Designing a nanobody against a bacterial DUF4411 family protein

A phenylalanine in one of the target's helices sits at this site, followed by an aspartate on its near side in sequence and a glycine-led loop on the other. The target is a bacterial DUF4411 family protein, possibly a single domain of it, and the binder is a nanobody. All structures and binding outcomes here are computed, not measured in a laboratory.

Target sequence: MDLREGPSTRIDLEEDVDVDLLRRVIEEGYARDLTDQEIEIIGRDPFLISHALKSPDQRCVVTAEISKPSKQRANRKVPDVCNDFGIRPMDSF

Starting binder: QVQLQESGGGLVQAGGSLRLSCAASGRTDSLKFMGWFRQAPGKEREFVAAVNLKIDYPYYADSVKGRFTISRDNAKNTVFLQMNSLKPEDTAVYYCAGSLSGPYSSSEEGYDYWGKGTQVTVSS

Here is the predicted structure of the unmutated complex.
């Protein structure tokens, strides 16, 4: 099963999310000084990426986003952030 | 372009501890992962531990979880393997490895640079 972060699964930051890892994903993958608007743009993408980072040999990130390496900050695409961290993005097709 | 040098190996009694070091030099800004493999006599080289250098996240083989800790010195391009509660089956040559690209792998084929190895011997 390639989708562990299904919409029906409630995310509990204290039990299922490594908060320090999530912070580093945001800071190193997007920016250290995101505005409130930028935080809204990236949405739950950092949670998905941090979960994949915990078990990269058993999971991949499935996304419909297309790589756009020139995008910066909150406009970075999931495949490009995943490549920075050495984890596999996979398209939904 | 990247050189890896292990140190800290030696002889230790079962239940003891050792700390291995791996110093990276050269064009180290291109490394994404550093880690440790080991090879016992007559066996294949096996994964021990690795750390994602961008986010300082560790990975461990099941056989060493809870006993070994991988870490790094942020001021130096050095990765450590703290080995506690050592057992005779931990006896092996330990190799430092570095990876330039993803994806993450626990297979030796995913690593581009290798040290010469350091011997760890655990006596019963």
């Amino acid at each position: 099963m390639d989708l562990r972060e299904g919409p029906s699964t409630r995310i509990d930051l204290e039990e299922d999310v490594d908060v320090d890892l999530l912070r580093r994903v945001i800071e190193e993958g997007y920016a250290r000084d995101l505005t409130d608007q930028e935080i809204e743009i990236i949405g739950r993408d950092p949670f998905l990426i941090s979960h994949a980072l915990k078990s990269p040999d058993q999971r991949c990130v499935v996304t419909a986003e297309i790589s756009k390496p020139s995008k910066q900050r909150a406009n970075r695409k999931v495949p490009d952030v995943c490549n920075d961290f050495g984890i596999r993005p996979m398209d939904s097709f | 372009q990247v050189q890896l040098q292990e140190s800290g190996g030696g002889l230790v009694q079962a239940g003891g501890s050792l700390r291995l070091s791996c110093a990276a030099s050269g064009r180290t800004d291109s490394l994404k992962f550093m880690g440790w493999f080991r090879q016992a006599p007559g066996k294949e080289r096996e994964f021990v531990a690795a750390v994602n250098l961008k986010i300082d996240y560790p990975y461990y083989a099941d056989s060493v979880k809870g006993r070994f800790t991988i870490s790094r010195d942020n001021a130096k391009n050095t990765v450590f393997l703290q080995m506690n509660s050592l057992k005779p089956e931990d006896t092996a040559v330990y190799y430092c490895a570095g990876s330039l690209s993803g994806p993450y792998s626990s297979s030796e084929e995913g690593y581009d640079y290798w040290g010469k190895g350091t011997q760890v011997t655990v006596s019963s």

Numbering runs sequentially along each chain, without an antibody scheme. Residues belong to the binder unless marked as the target's. Initially, CDR2 lies against the phenylalanine, target F85, and nearby helical residues. F33 in CDR1 touches target G86, and CDR3 reaches target P56, D57, G86 and R88. Each candidate is made from the running best and compared with it.

Problem. Can N52T in CDR2 with S106P in CDR3 be regarded as beneficial for engaging the target?

Solution. Yes, the pair is predicted to be beneficial, and it becomes the running best. N52 hydrogen-bonds to the target F85 backbone, whereas T52 bonds to the target D84 backbone and rests against F85. P106 meets target D57, where serine had no stable contact. The pose shifts: K32 loses its bond to target N83, and K54 leaves target E28 and F85 for a salt bridge with target D84, near the like-charged target R76. Neither change can be credited alone.

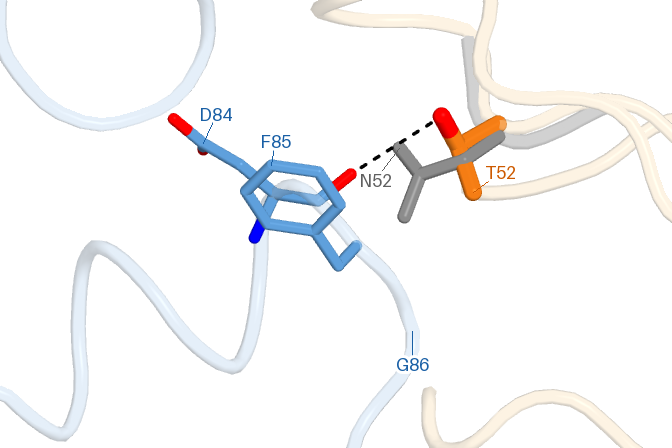
N52T beside target D84, F85 and G86, with the old binder laid onto the new pose, the old side chain gray, the new orange and target residues blue. The close-ups each come from a single predicted structure, whose polar contacts are dashed; the discussion ignores those that don't recur across predictions.

Problem. Does the I55V, Y57S, Y59W variant lose affinity for the target?

Solution. Yes, much predicted affinity is lost. In CDR2, V55 adds contacts with target R24 and E28, but S57 keeps only target F85 from the tyrosine's patch of R24, L53 and F85. W59 reaches target D57 but loses the bond to the target F85 backbone, and Y104 leaves target D57. The lost tyrosine contacts probably outweigh the additions.

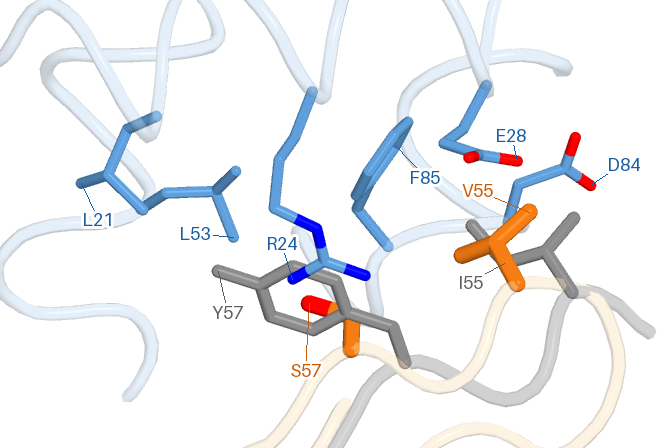
I55V and Y57S with target R24, E28, L53, D84 and F85.

Problem. If I introduce Y57I and Y59F, does binding go down?

Solution. Yes, predicted binding drops sharply, and no reliable pose emerges. Isoleucine lacks the broad ring that covers target R24, L53 and F85, while phenylalanine lacks the hydroxyl suited to bonding with the target backbone. Either could be responsible.

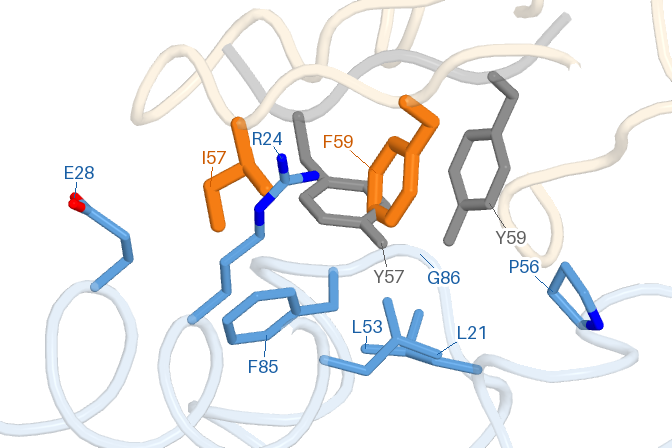
Y57I and Y59F with target R24, L53, P56 and F85.

Problem. Do I55N, Y59E and P103Q reduce the binder's affinity?

Solution. Yes, they greatly reduce predicted affinity, leaving the placement uncertain. The original side chains lie against target D84 and F85, P56, and R88 respectively. Polar replacements may cover these surfaces poorly, and E59 brings negative charge toward a site with its own aspartates.

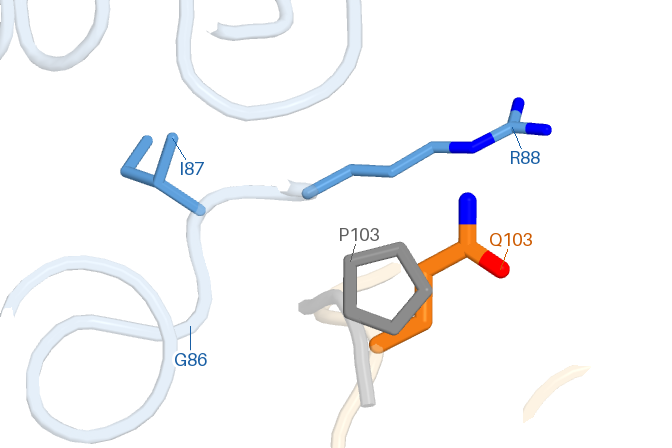
P103Q near target G86, I87 and R88, with the variant laid onto the earlier pose.

Problem. What is the net effect of altering the running best with D56G and P103G?

Solution. A net gain in predicted binding, and both changes carry forward. Position 56 in CDR2 has no lasting target contact either way. P103 leans on target R88, while G103 only grazes target G86 and R88, but Y104 gains a backbone hydrogen bond to R88. Glycine may let CDR3 settle closer, though removing the charge of D56 could also help.

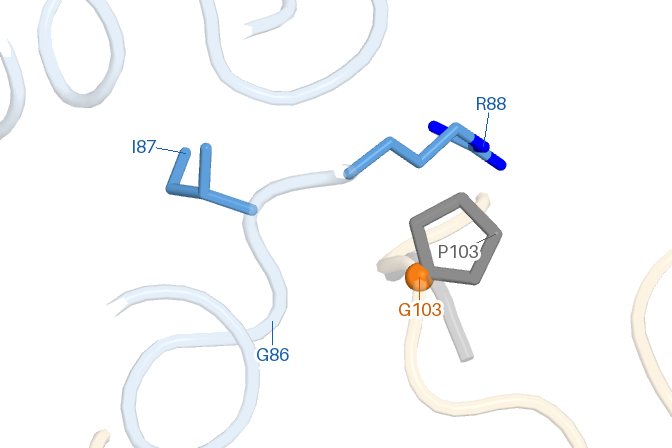
P103G with target G86, I87 and R88.

Problem. Gain, loss or no change from F33Q and I55F?

Solution. A large predicted loss, with no dependable pose. Glutamine removes the ring lying against target G86, and phenylalanine may be too bulky where I55 fits against target D84 and F85. Their effects cannot be separated.

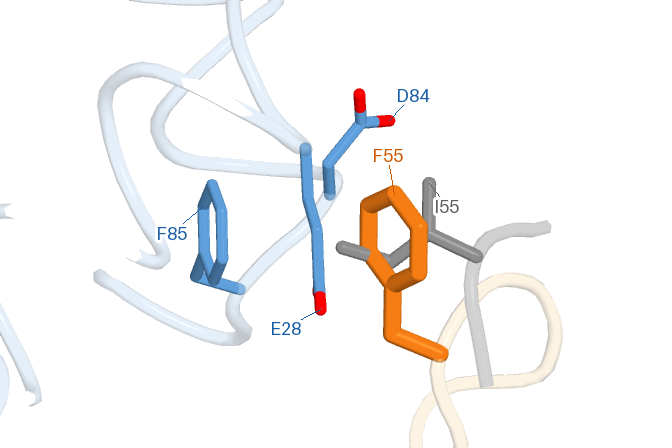
I55F with target E28, D84 and F85.

Problem. Can K54H with Y57L be regarded as beneficial?

Solution. No, the pair is predicted to be highly detrimental, and the model cannot place the binder with confidence. Mostly neutral histidine is unlikely to keep the salt bridge to target D84. Leucine is hydrophobic but may not span target R24, L53 and F85 as tyrosine does.

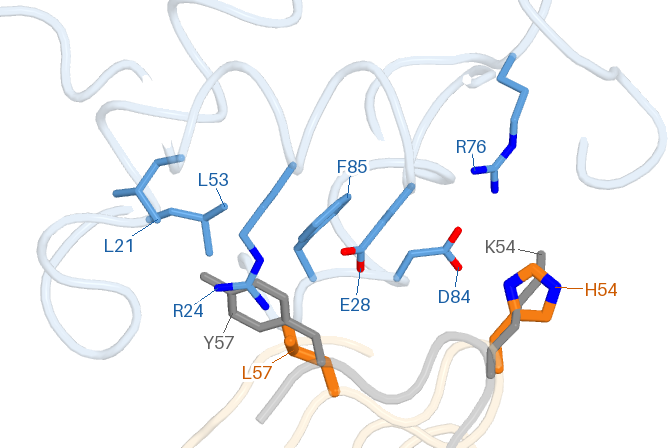
Y57L and K54H with target R24, L53, R76, D84 and F85.

Problem. Does the Y104S variant lose affinity?

Solution. Yes, predicted affinity falls steeply and the pose becomes uncertain. Y104 lies against target P56, D57 and G86, and makes backbone hydrogen bonds with target G86 and R88. Serine could in principle make those bonds too, so this single change suggests that the ring holds the CDR3 backbone in place.

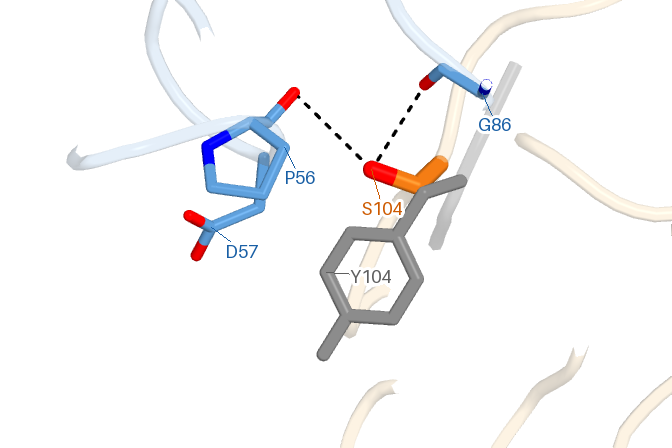
Y104S with target P56, D57 and G86.

Problem. If I introduce T52Y, does binding go down?

Solution. Yes, modelled binding drops heavily, without a trustworthy pose. T52 sits against target D84 and F85 and bonds to the D84 backbone. Tyrosine also has a hydroxyl, but at the end of a ring that probably cannot fit here.

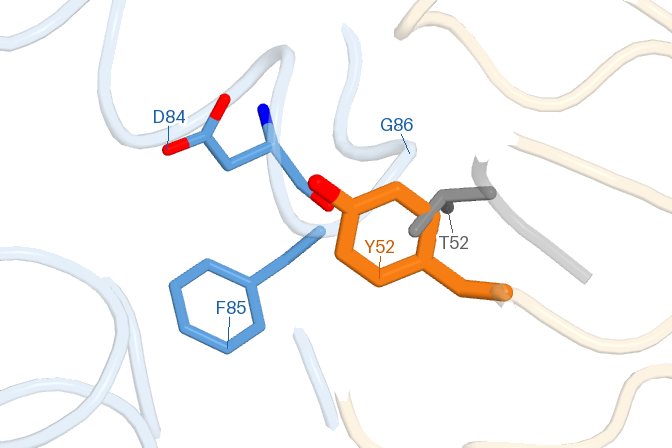
T52Y with target D84, F85 and G86.

Problem. Do T52S and Y59F reduce affinity?

Solution. Yes, they reduce predicted affinity severely, and no convincing pose remains. Serine drops a methyl group from the contact with target D84 and F85, and phenylalanine drops the hydroxyl that likely bonds to the F85 backbone. Y59F features in both this loss and an earlier one, which casts suspicion on it without isolating it.

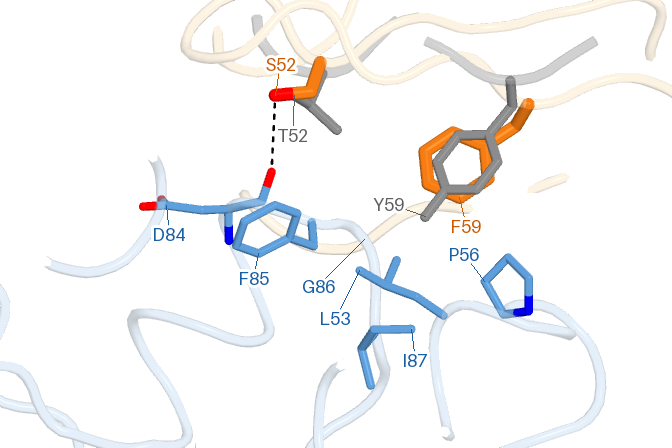
Y59F and T52S with target P56, D84, F85 and G86.

Problem. What is the net effect of Y104M with S105D?

Solution. A large net loss in predicted binding. M104 keeps the backbone bond with target G86, but loses the ring's packing against target P56, D57 and G86 and the bond to target R88. S105 brushes R88, yet D105 forms no steady contact despite its complementary charge. The missing ring is again a likely cause.

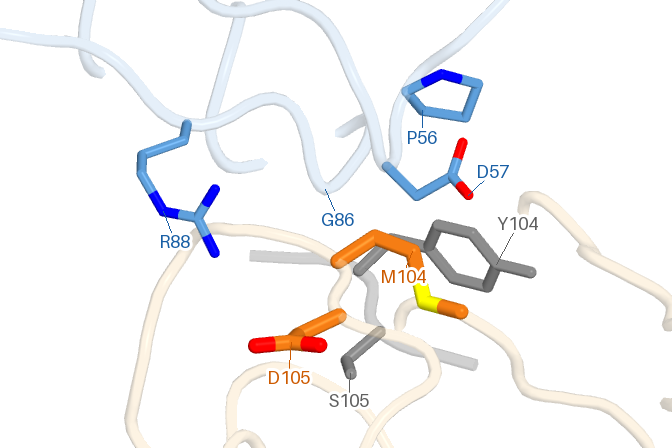
Y104M and S105D with target P56, D57, G86 and R88.

Problem. Gain, loss or no change from G102H?

Solution. A predicted gain, giving a new running best. G102 in CDR3 only skims target N83, G86 and I87, whereas H102 rests against N83. The improvement belongs to this one change, plausibly because a polar ring fills space beside the target's amide.

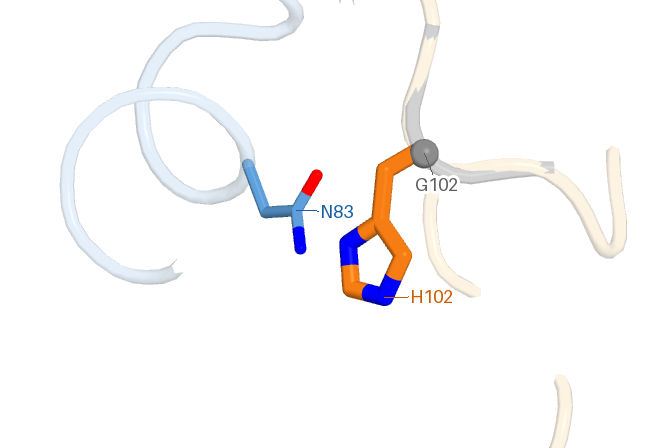
G102H with target N83.

Problem. Can Y59N with Y104L be regarded as beneficial?

Solution. No, the pair is predicted to be strongly detrimental, with no credible pose. Both tyrosines flanking target P56 are gone. Asparagine is probably too short to reach the target F85 backbone, and leucine offers no flat face for the target's loops.

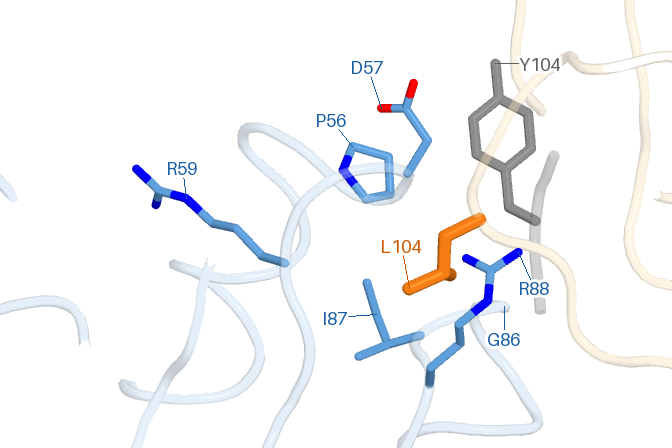
Y104L near target P56, D57, G86 and R88, with the variant laid onto the earlier pose.

Problem. Does the I55V, H102F variant lose affinity?

Solution. Yes, a great deal of predicted affinity is lost. V55 still touches target D84 and F85, and F102 still touches target N83, so the contacts do not explain the result. Valine's smaller size or the loss of histidine's polarity might matter.

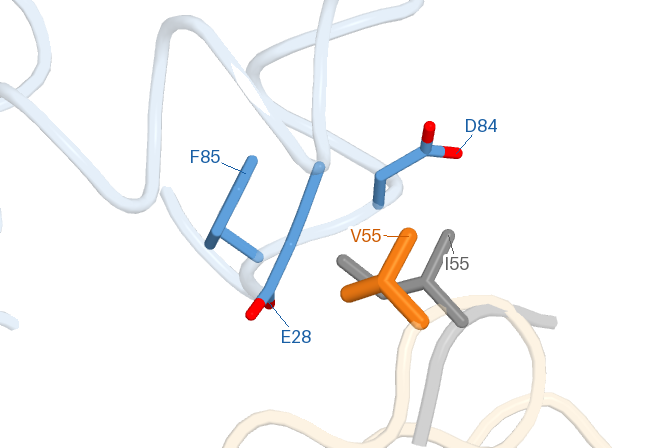
I55V with target E28, D84 and F85.

Problem. If I introduce F33W, G103K and S105A, does binding go down?

Solution. Yes, predicted binding drops a long way, and the pose is unresolved. Tryptophan may crowd target G86, lysine puts bulk and positive charge near target R88, and alanine removes a hydroxyl close to that arginine. No single culprit can be assigned.

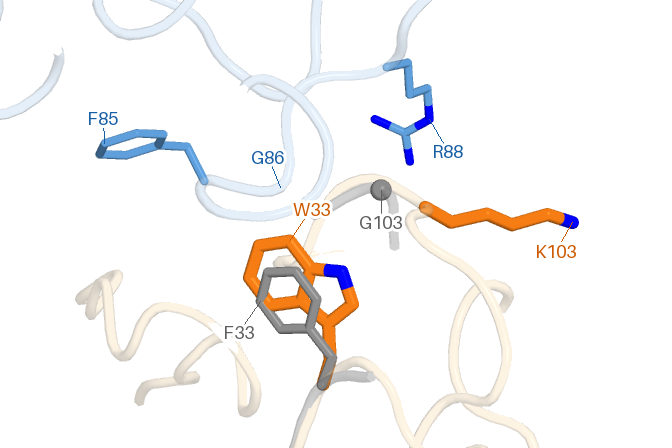
G103K and F33W near target F85, G86 and R88, with the variant laid onto the earlier pose.

Problem. Do K54S, P58A and E109G reduce affinity?

Solution. No, they raise predicted affinity, and all are kept. S54 replaces the salt bridge to target D84 with a hydrogen bond and removes the positive charge near target R76, which may relieve repulsion. A58 gives up proline's faint touch on target R24, and position 109 in CDR3 has no steady contact before or after. Either might still help indirectly.

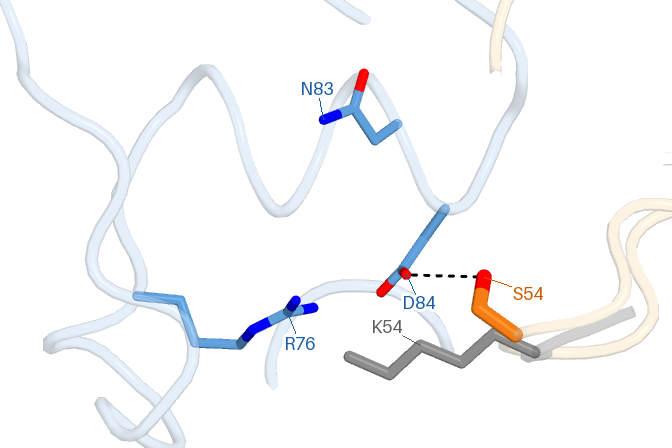
K54S with target R76, N83 and D84.

This last candidate is the best overall, with a confidently modelled interface and predicted binding far better than the start. It carries N52T, K54S, D56G, P58A, G102H, P103G, S106P and E109G.

Final binder: QVQLQESGGGLVQAGGSLRLSCAASGRTDSLKFMGWFRQAPGKEREFVAAVTLSIGYAYYADSVKGRFTISRDNAKNTVFLQMNSLKPEDTAVYYCAGSLSHGYSPSEGGYDYWGKGTQVTVSS

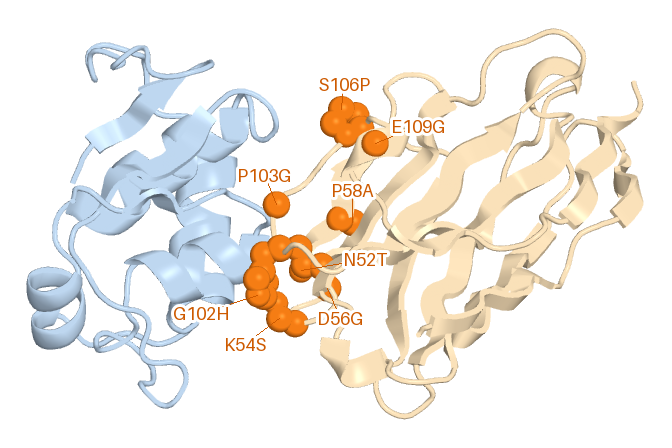
The final complex, with the target pale blue, the binder pale orange and side chains that differ from the start as orange spheres.

The predictions favor a binder that follows the target from N83 to R88, combining backbone hydrogen bonds with close packing. Around target D84 and F85 they favor compact threonine at 52, a small neutral hydrogen-bonding residue at 54 and isoleucine at 55. Tyrosines carry much of the rest: Y57 covers target R24, L53 and F85, Y59 meets target P56 and the F85 backbone, and Y104 lies across target P56, D57 and G86. CDR3 does best with histidine at 102 against target N83, glycine at 103 and proline at 106 by target D57.

The clearest things to avoid, each tested alone, are a bulky ring at 52 and a small side chain at 104. Replacing I55, Y57 or Y59, or placing positive charge near target R76 or R88, also looks unfavorable in the predictions, though that evidence comes only from combined changes.